Interviewer: What surface does the binder cover?

Designer: A mostly helical face of a colicin D immunity protein domain-containing protein from Denitrovibrio, where hydrophobic side chains lie among charged ones. The binder is a nanobody. All the structures and outcomes we discuss are computed predictions, not measurements.

Interviewer: The target sequence is: MDVFDKMLKEAIRAARDEDLPDSVLEQIKYIYDNKTKFTDISLIDELVERLEDYEPFADVGCGNESYSTADVKRAVENILSR

The starting nanobody is: QVQLQESGGGLVQPGGSLRLSCAASGSISSNDFAGWYRQAPGKQREPVAISLTADLGDYAEPVKGRFTISRDNAQNKVYLQMNSLKPEDTAVYYCWLHKLALSQISWGQGTQVTVSS

Folding the sequences together gives this model.
Amino acid sequence: MDVFDKMLKEAIRAARDEDLPDSVLEQIKYIYDNKTKFTDISLIDELVERLEDYEPFADVGCGNESYSTADVKRAVENILSR
Amino acid sequence: QVQLQESGGGLVQPGGSLRLSCAASGSISSNDFAGWYRQAPGKQREPVAISLTADLGDYAEPVKGRFTISRDNAQNKVYLQMNSLKPEDTAVYYCWLHKLALSQISWGQGTQVTVSS
Repeated sequence: MDVFDKMLKEAIRAARDEDLPDSVLEQIKYIYDNKTKFTDISLIDELVERLEDYEPFADVGCGNESYSTADVKRAVENILSR
Repeated sequence: QVQLQESGGGLVQPGGSLRLSCAASGSISSNDFAGWYRQAPGKQREPVAISLTADLGDYAEPVKGRFTISRDNAQNKVYLQMNSLKPEDTAVYYCWLHKLALSQISWGQGTQVTVSS
């Protein structure tokens, strides 16, 4: 499973289980469908990391490394700006 | 809202096979996502398989290598081929469809799969 396949898998899980907005999922689907245009793999890795630890209302507790919806959106925007 | 109807469940011996079908009352597009969940008695509903694309699926660890998800968007159907069935696969299996453009998730009513001597 390549990094784009993992990105899409985690995005679908996040939308189904953690209320990732459908607008964000649409952008991620666009990245997947056009992956030959998105050659900076480090940005894709960053998005995957944020999706793996996504919580829509990230907790402010000690040692929490959760990512909010805004964090995921910023990672998506960084990819799309290229 | 799209309605989903599962079929193909039933009683099967360990080591047997079943093919589940999920018929959608509306179109399934390349932007839509679909999959299968299951729920065994006394357990939480758990994911089984996700159709990431028409050609690519992702699977829960206990079913990898035994189950295959596929879909036919032209026929508005999603399938789950289940091979090498085990008693622990006994559950109600649910189809789901996420119509992305409509922001709608639909669930089927479920089909019972029972793996027993």

Numbering runs sequentially along each chain, and each mutant is compared with the parent, the best design so far. What does L100Y do?

Designer: It is predicted to be very harmful. Leu100, in the binder's CDR3 loop, rests against the target's Asp22, Leu25 and Glu26. With tyrosine there is no reliable placement of the binder, perhaps because the ring is too bulky.

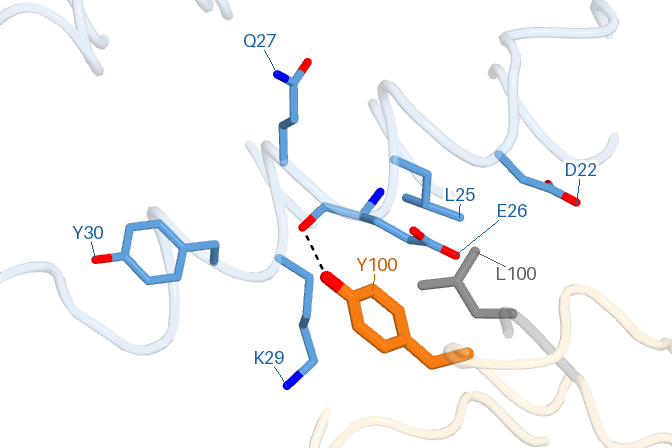
L100Y beside target Asp22, Leu25, Glu26 and Lys29, with the old side chain gray, the new one orange and target residues blue. Throughout, dashed lines are the polar contacts of just the one model drawn; the text counts only contacts that most of the models share.

Interviewer: And H98Q, in the same loop?

Designer: That swap is predicted to be harmless, but no gain, so the parent stays. Glutamine keeps histidine's hydrogen bond to target Asp22 and adds one to Arg16. The binder's Trp96 gains contact with target Ile12, while its Ser103 loses a bond to Asp22. These changes may cancel.

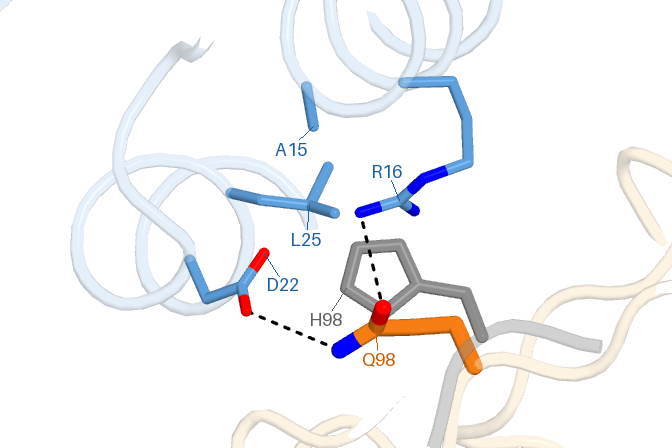
H98Q with target Ala15, Arg16, Asp22 and Leu25.

Interviewer: What about L52F, in CDR2?

Designer: It is expected to hurt. Leu52 lies against target Leu8 and Lys9. The phenylalanine mutant's docking is uncertain, so its contacts cannot tell us why.

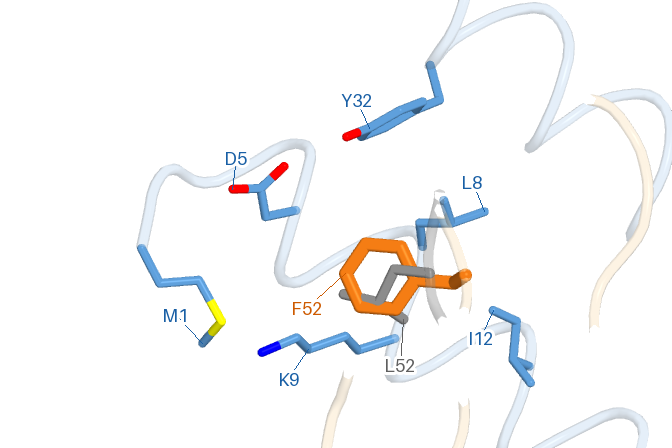
L52F with target Asp5, Leu8, Lys9 and Ile12.

Interviewer: How does L100H fare?

Designer: This one is expected to hurt badly. Leucine's fit against target Asp22, Leu25 and Glu26 gives way to no dependable arrangement. As with tyrosine, a flat, more polar ring seems a poor substitute for a branched hydrocarbon.

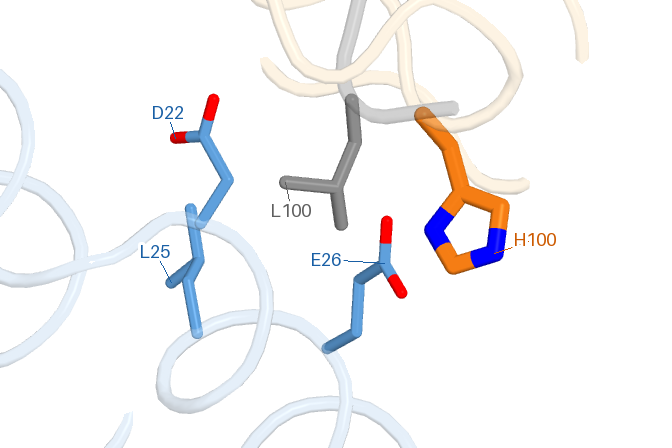
L100H with target Asp22, Leu25 and Glu26.

Interviewer: And I105L, in CDR3?

Designer: It is predicted to be very helpful, and becomes the parent. Ile105 has no consistent contact with the target, whereas leucine leans on target Arg16. The binder's Trp96 also picks up target Ile12. Moving the side chain's branch one carbon outward probably lets it meet the arginine, whose long stem offers a surface for packing.

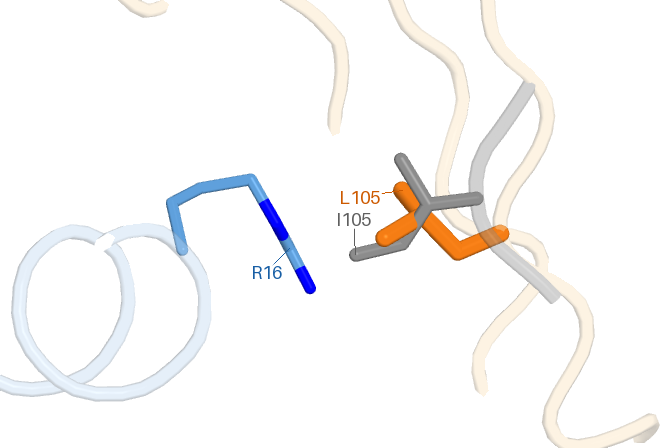
I105L with target Arg16.

Interviewer: What does H98Y do on that parent?

Designer: The swap is predicted to be strongly harmful. Here His98 hydrogen-bonds to target Arg16 and Asp22 and sits against the arginine. The mutant cannot be placed with confidence; the larger ring may not fit the loop as it stands.

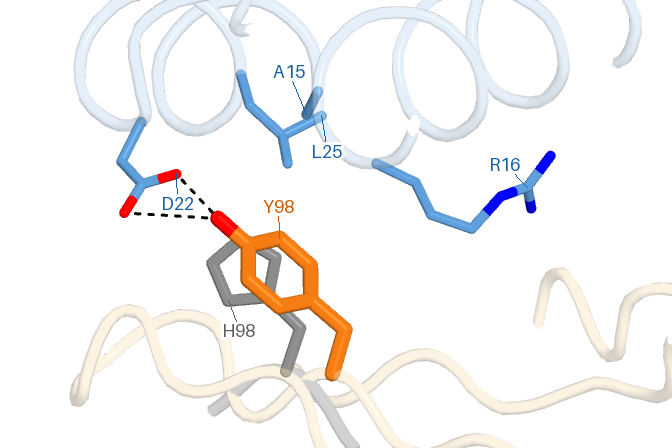
H98Y with target Ala15, Arg16, Asp22 and Leu25.

Interviewer: What about F33V, in CDR1?

Designer: It is expected to hurt a great deal. Phe33 spans target Leu8, Ile12, Leu25 and Lys29, while valine reaches only Ile12. The binder's Leu52, Trp96 and His98 also lose contacts, although its Tyr37 gains a hydrogen bond to target Arg16. Valine is probably too small to cover this hydrophobic patch.

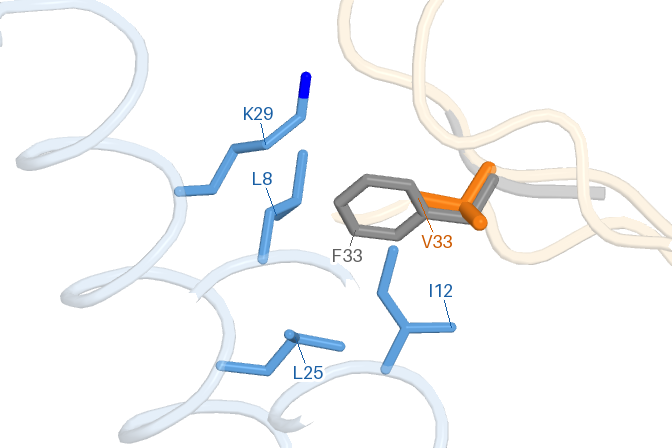
F33V with target Leu8, Ile12, Leu25 and Lys29.

Interviewer: And L52F, now with Leu105 present?

Designer: Again it is predicted to be harmful. Phenylalanine keeps target Leu8 and Lys9 and adds Asp5 and Ile12, and binder Asn31 gains a hydrogen bond to target Lys29. However, binder Leu56 loses its contact with Asp5. The ring may crowd its neighbor; touching more residues need not mean fitting better.

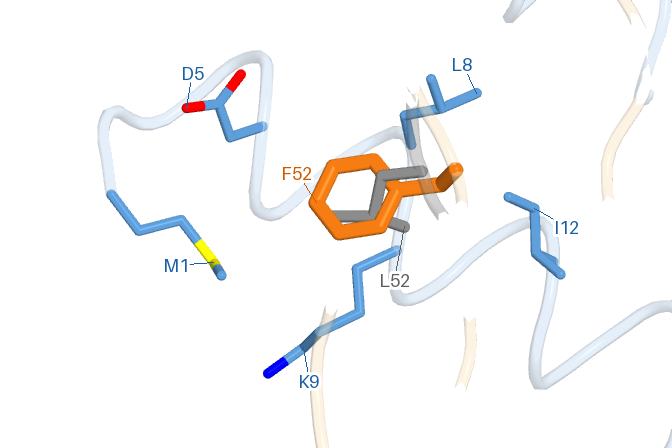
L52F with target Met1, Asp5, Leu8, Lys9 and Ile12.

Interviewer: What happens with T53E, in CDR2?

Designer: It is expected to hurt severely. Like threonine, glutamate touches target Tyr32. It adds a salt bridge to target Lys29, but also brings its negative charge near Asp33. Meanwhile target Arg16 trades contacts with binder His98 for ones with Tyr37 and Trp107. Repulsion, that rearrangement or both may outweigh the salt bridge.

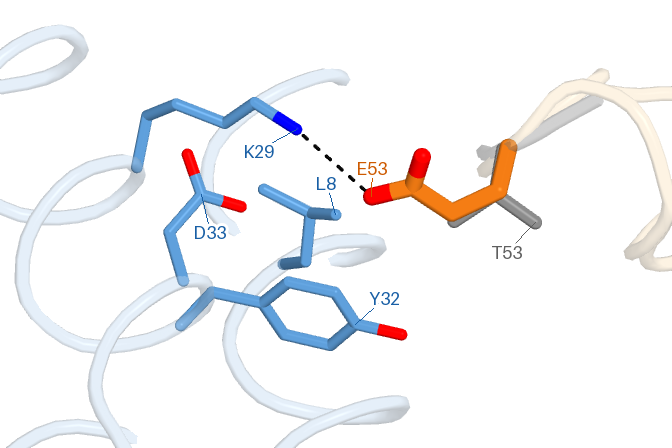
T53E with target Leu8, Lys29, Tyr32 and Asp33.

Interviewer: And L52R?

Designer: Arginine there is predicted to be very harmful. Leucine's packing against target Leu8 and Lys9 gives way to an uncertain complex. A long, positive side chain plausibly suits neither a hydrophobic neighbor nor a lysine.

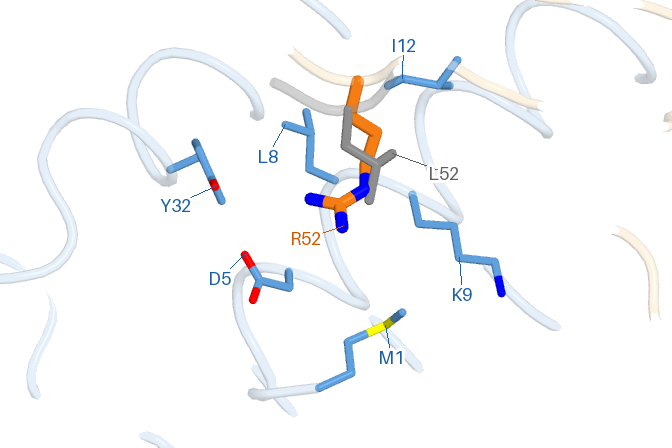
L52R with target Asp5, Leu8, Lys9 and Ile12.

Interviewer: How about L100V?

Designer: That is expected to hurt. In this parent Leu100 covers target Leu25, Glu26 and Lys29; valine keeps the first two and touches Asp22 instead of Lys29. The cost is smaller than with the rings, suggesting suitable chemistry but too little reach.

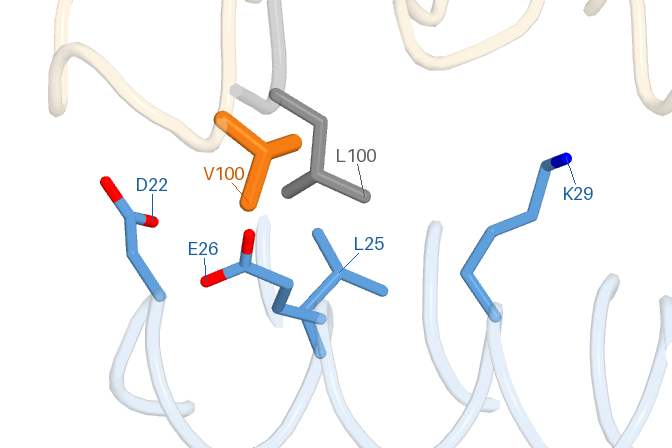
L100V with target Asp22, Leu25, Glu26 and Lys29.

Interviewer: What does F33L+I50Y+L100E do?

Designer: Together they are predicted to be highly harmful. The parent's Phe33 covers the hydrophobic patch, its Ile50 in CDR2 touches target Ile12, and its Leu100 lies by target Glu26. The mutant has no trustworthy pose. Lost packing or charge repulsion could contribute, but no single swap can be blamed.

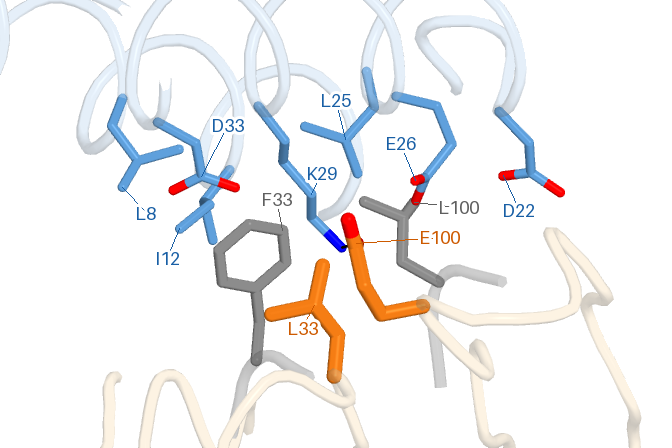
F33L+L100E with target Leu8, Ile12, Leu25, Glu26 and Lys29.

Interviewer: And H98Y+A101G+S103G, all in CDR3?

Designer: The combination is expected to help, and all three carry forward. Tyr98 gives up histidine's contacts with target Arg16, keeps the bond to Asp22, and settles against Ala15 and Leu25. Both glycines hydrogen-bond to target Asp22 through their backbones, where Ala101 had no stable contact and Ser103 already had a bond. Binder Asn31 and Tyr37 gain bonds to target Lys29 and Arg16, respectively, while binder Leu52 leaves target Leu8. Since H98Y alone is predicted to be very harmful, the glycines may let the loop accommodate the ring.

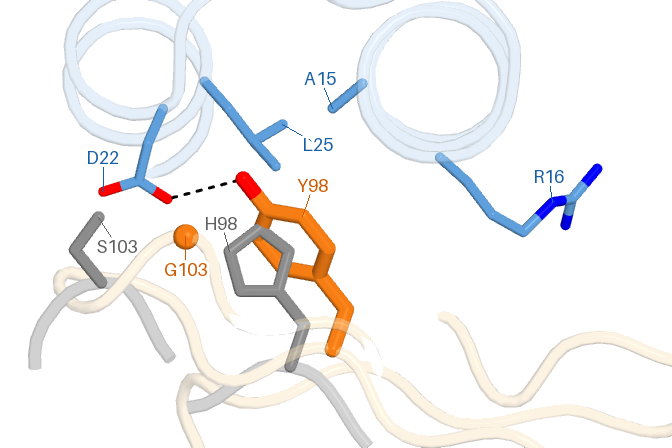
H98Y+S103G with target Ala15, Arg16, Asp22 and Leu25.

Interviewer: What about I50D?

Designer: It is predicted to be helpful, and joins the parent. By now Ile50 only grazes target Arg16, whereas aspartate forms a salt bridge with it. An underused hydrophobic residue apparently becomes a useful charge partner.

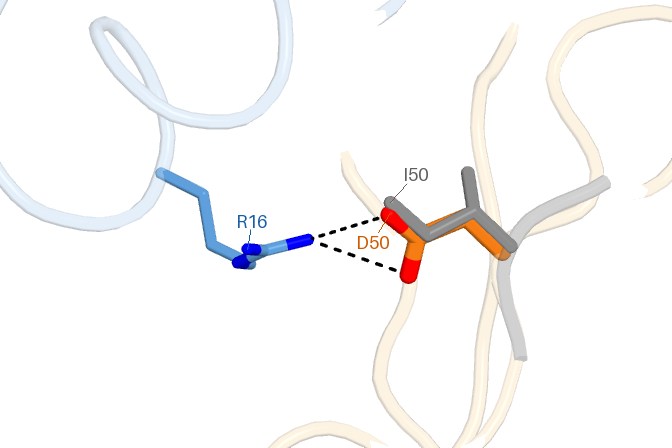
I50D with target Arg16.

Interviewer: How does G103R fare?

Designer: This swap is expected to hurt. Arginine makes a salt bridge to target Asp19 and touches Asp22, but glycine's backbone bond to Asp22 disappears. That bond, or the loop shape behind it, seems worth more than the new charge pair.

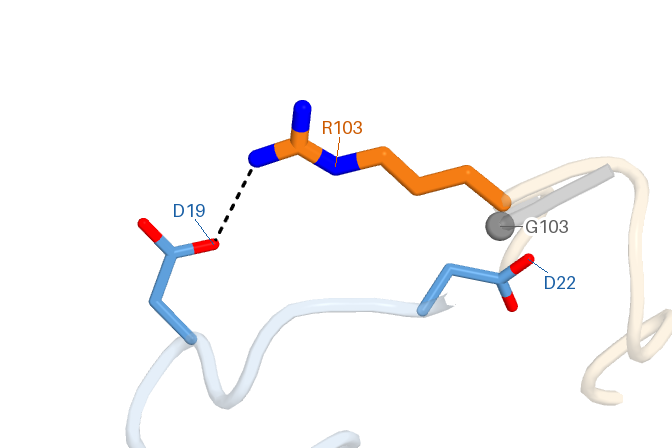
G103R with target Asp19 and Asp22.

Interviewer: And Y98D?

Designer: It is predicted to be severely harmful. Tyrosine's packing against target Ala15, Asp22 and Leu25 goes, along with its hydrogen bond, and a negative charge lands beside Asp22. Binder Asn31 also loses its bond to target Lys29. Repulsion probably compounds the lost packing.

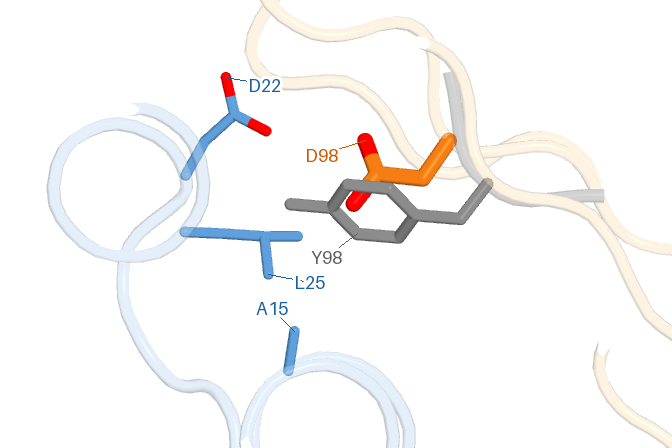
Y98D with target Ala15, Asp22 and Leu25.

Interviewer: What does G101K do?

Designer: Lysine there is expected to hurt. It forms a salt bridge with target Glu26, but the hydrogen bonds from binder positions 98, 101 and 103 to target Asp22 all vanish. The loop likely depends on glycine to close around that aspartate.

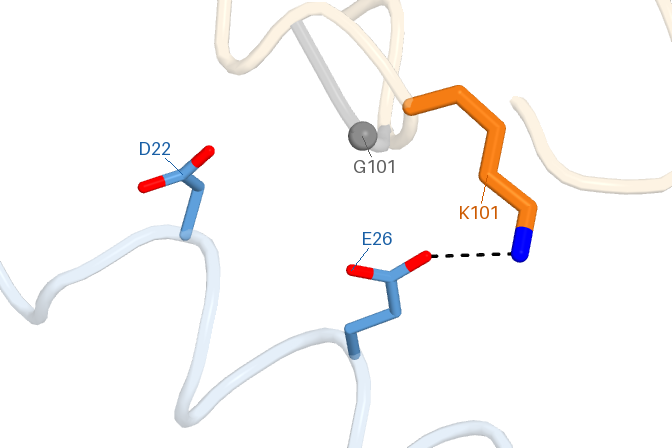
G101K with target Asp22 and Glu26.

Interviewer: Which design comes out best?

Designer: The one carrying I50D+H98Y+A101G+S103G+I105L. Together these swaps are expected to help greatly relative to the start, and the interface is predicted with confidence.

Its sequence is: QVQLQESGGGLVQPGGSLRLSCAASGSISSNDFAGWYRQAPGKQREPVADSLTADLGDYAEPVKGRFTISRDNAQNKVYLQMNSLKPEDTAVYYCWLYKLGLGQLSWGQGTQVTVSS

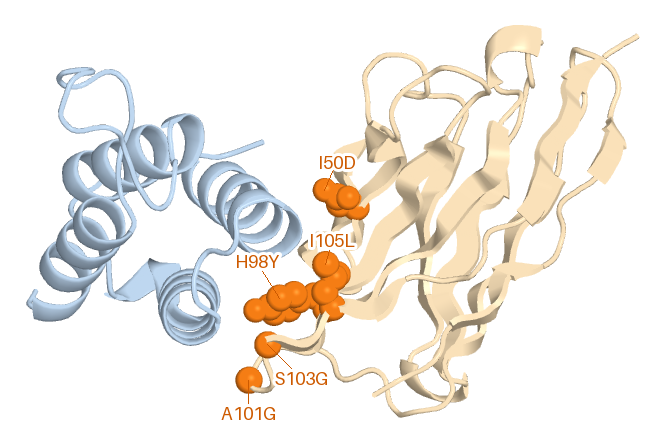
The whole final complex, with the target pale blue, the binder pale orange and side chains that differ from the start as orange spheres.

Interviewer: So what does this target want from a binder?

Designer: The predictions favor hydrophobic cover for target Leu8, Ile12 and Leu25, with phenylalanine at binder position 33 and leucines at 52 and 100. Around target Arg16, they favor the binder's Asp50 for charge and Leu105 for packing, alongside Tyr37 and Trp96. For target Asp22, they favor hydrogen bonds from binder Tyr98 and the backbones of Gly101 and Gly103, with the tyrosine welcome only when the glycines accompany it.

They disfavor shrinking binder Phe33, rings or valine at 100, phenylalanine or arginine at 52, and negative charge at 53 or 98, beside the target's aspartates. They also disfavor new salt bridges that cost the loop its hydrogen bonds to target Asp22.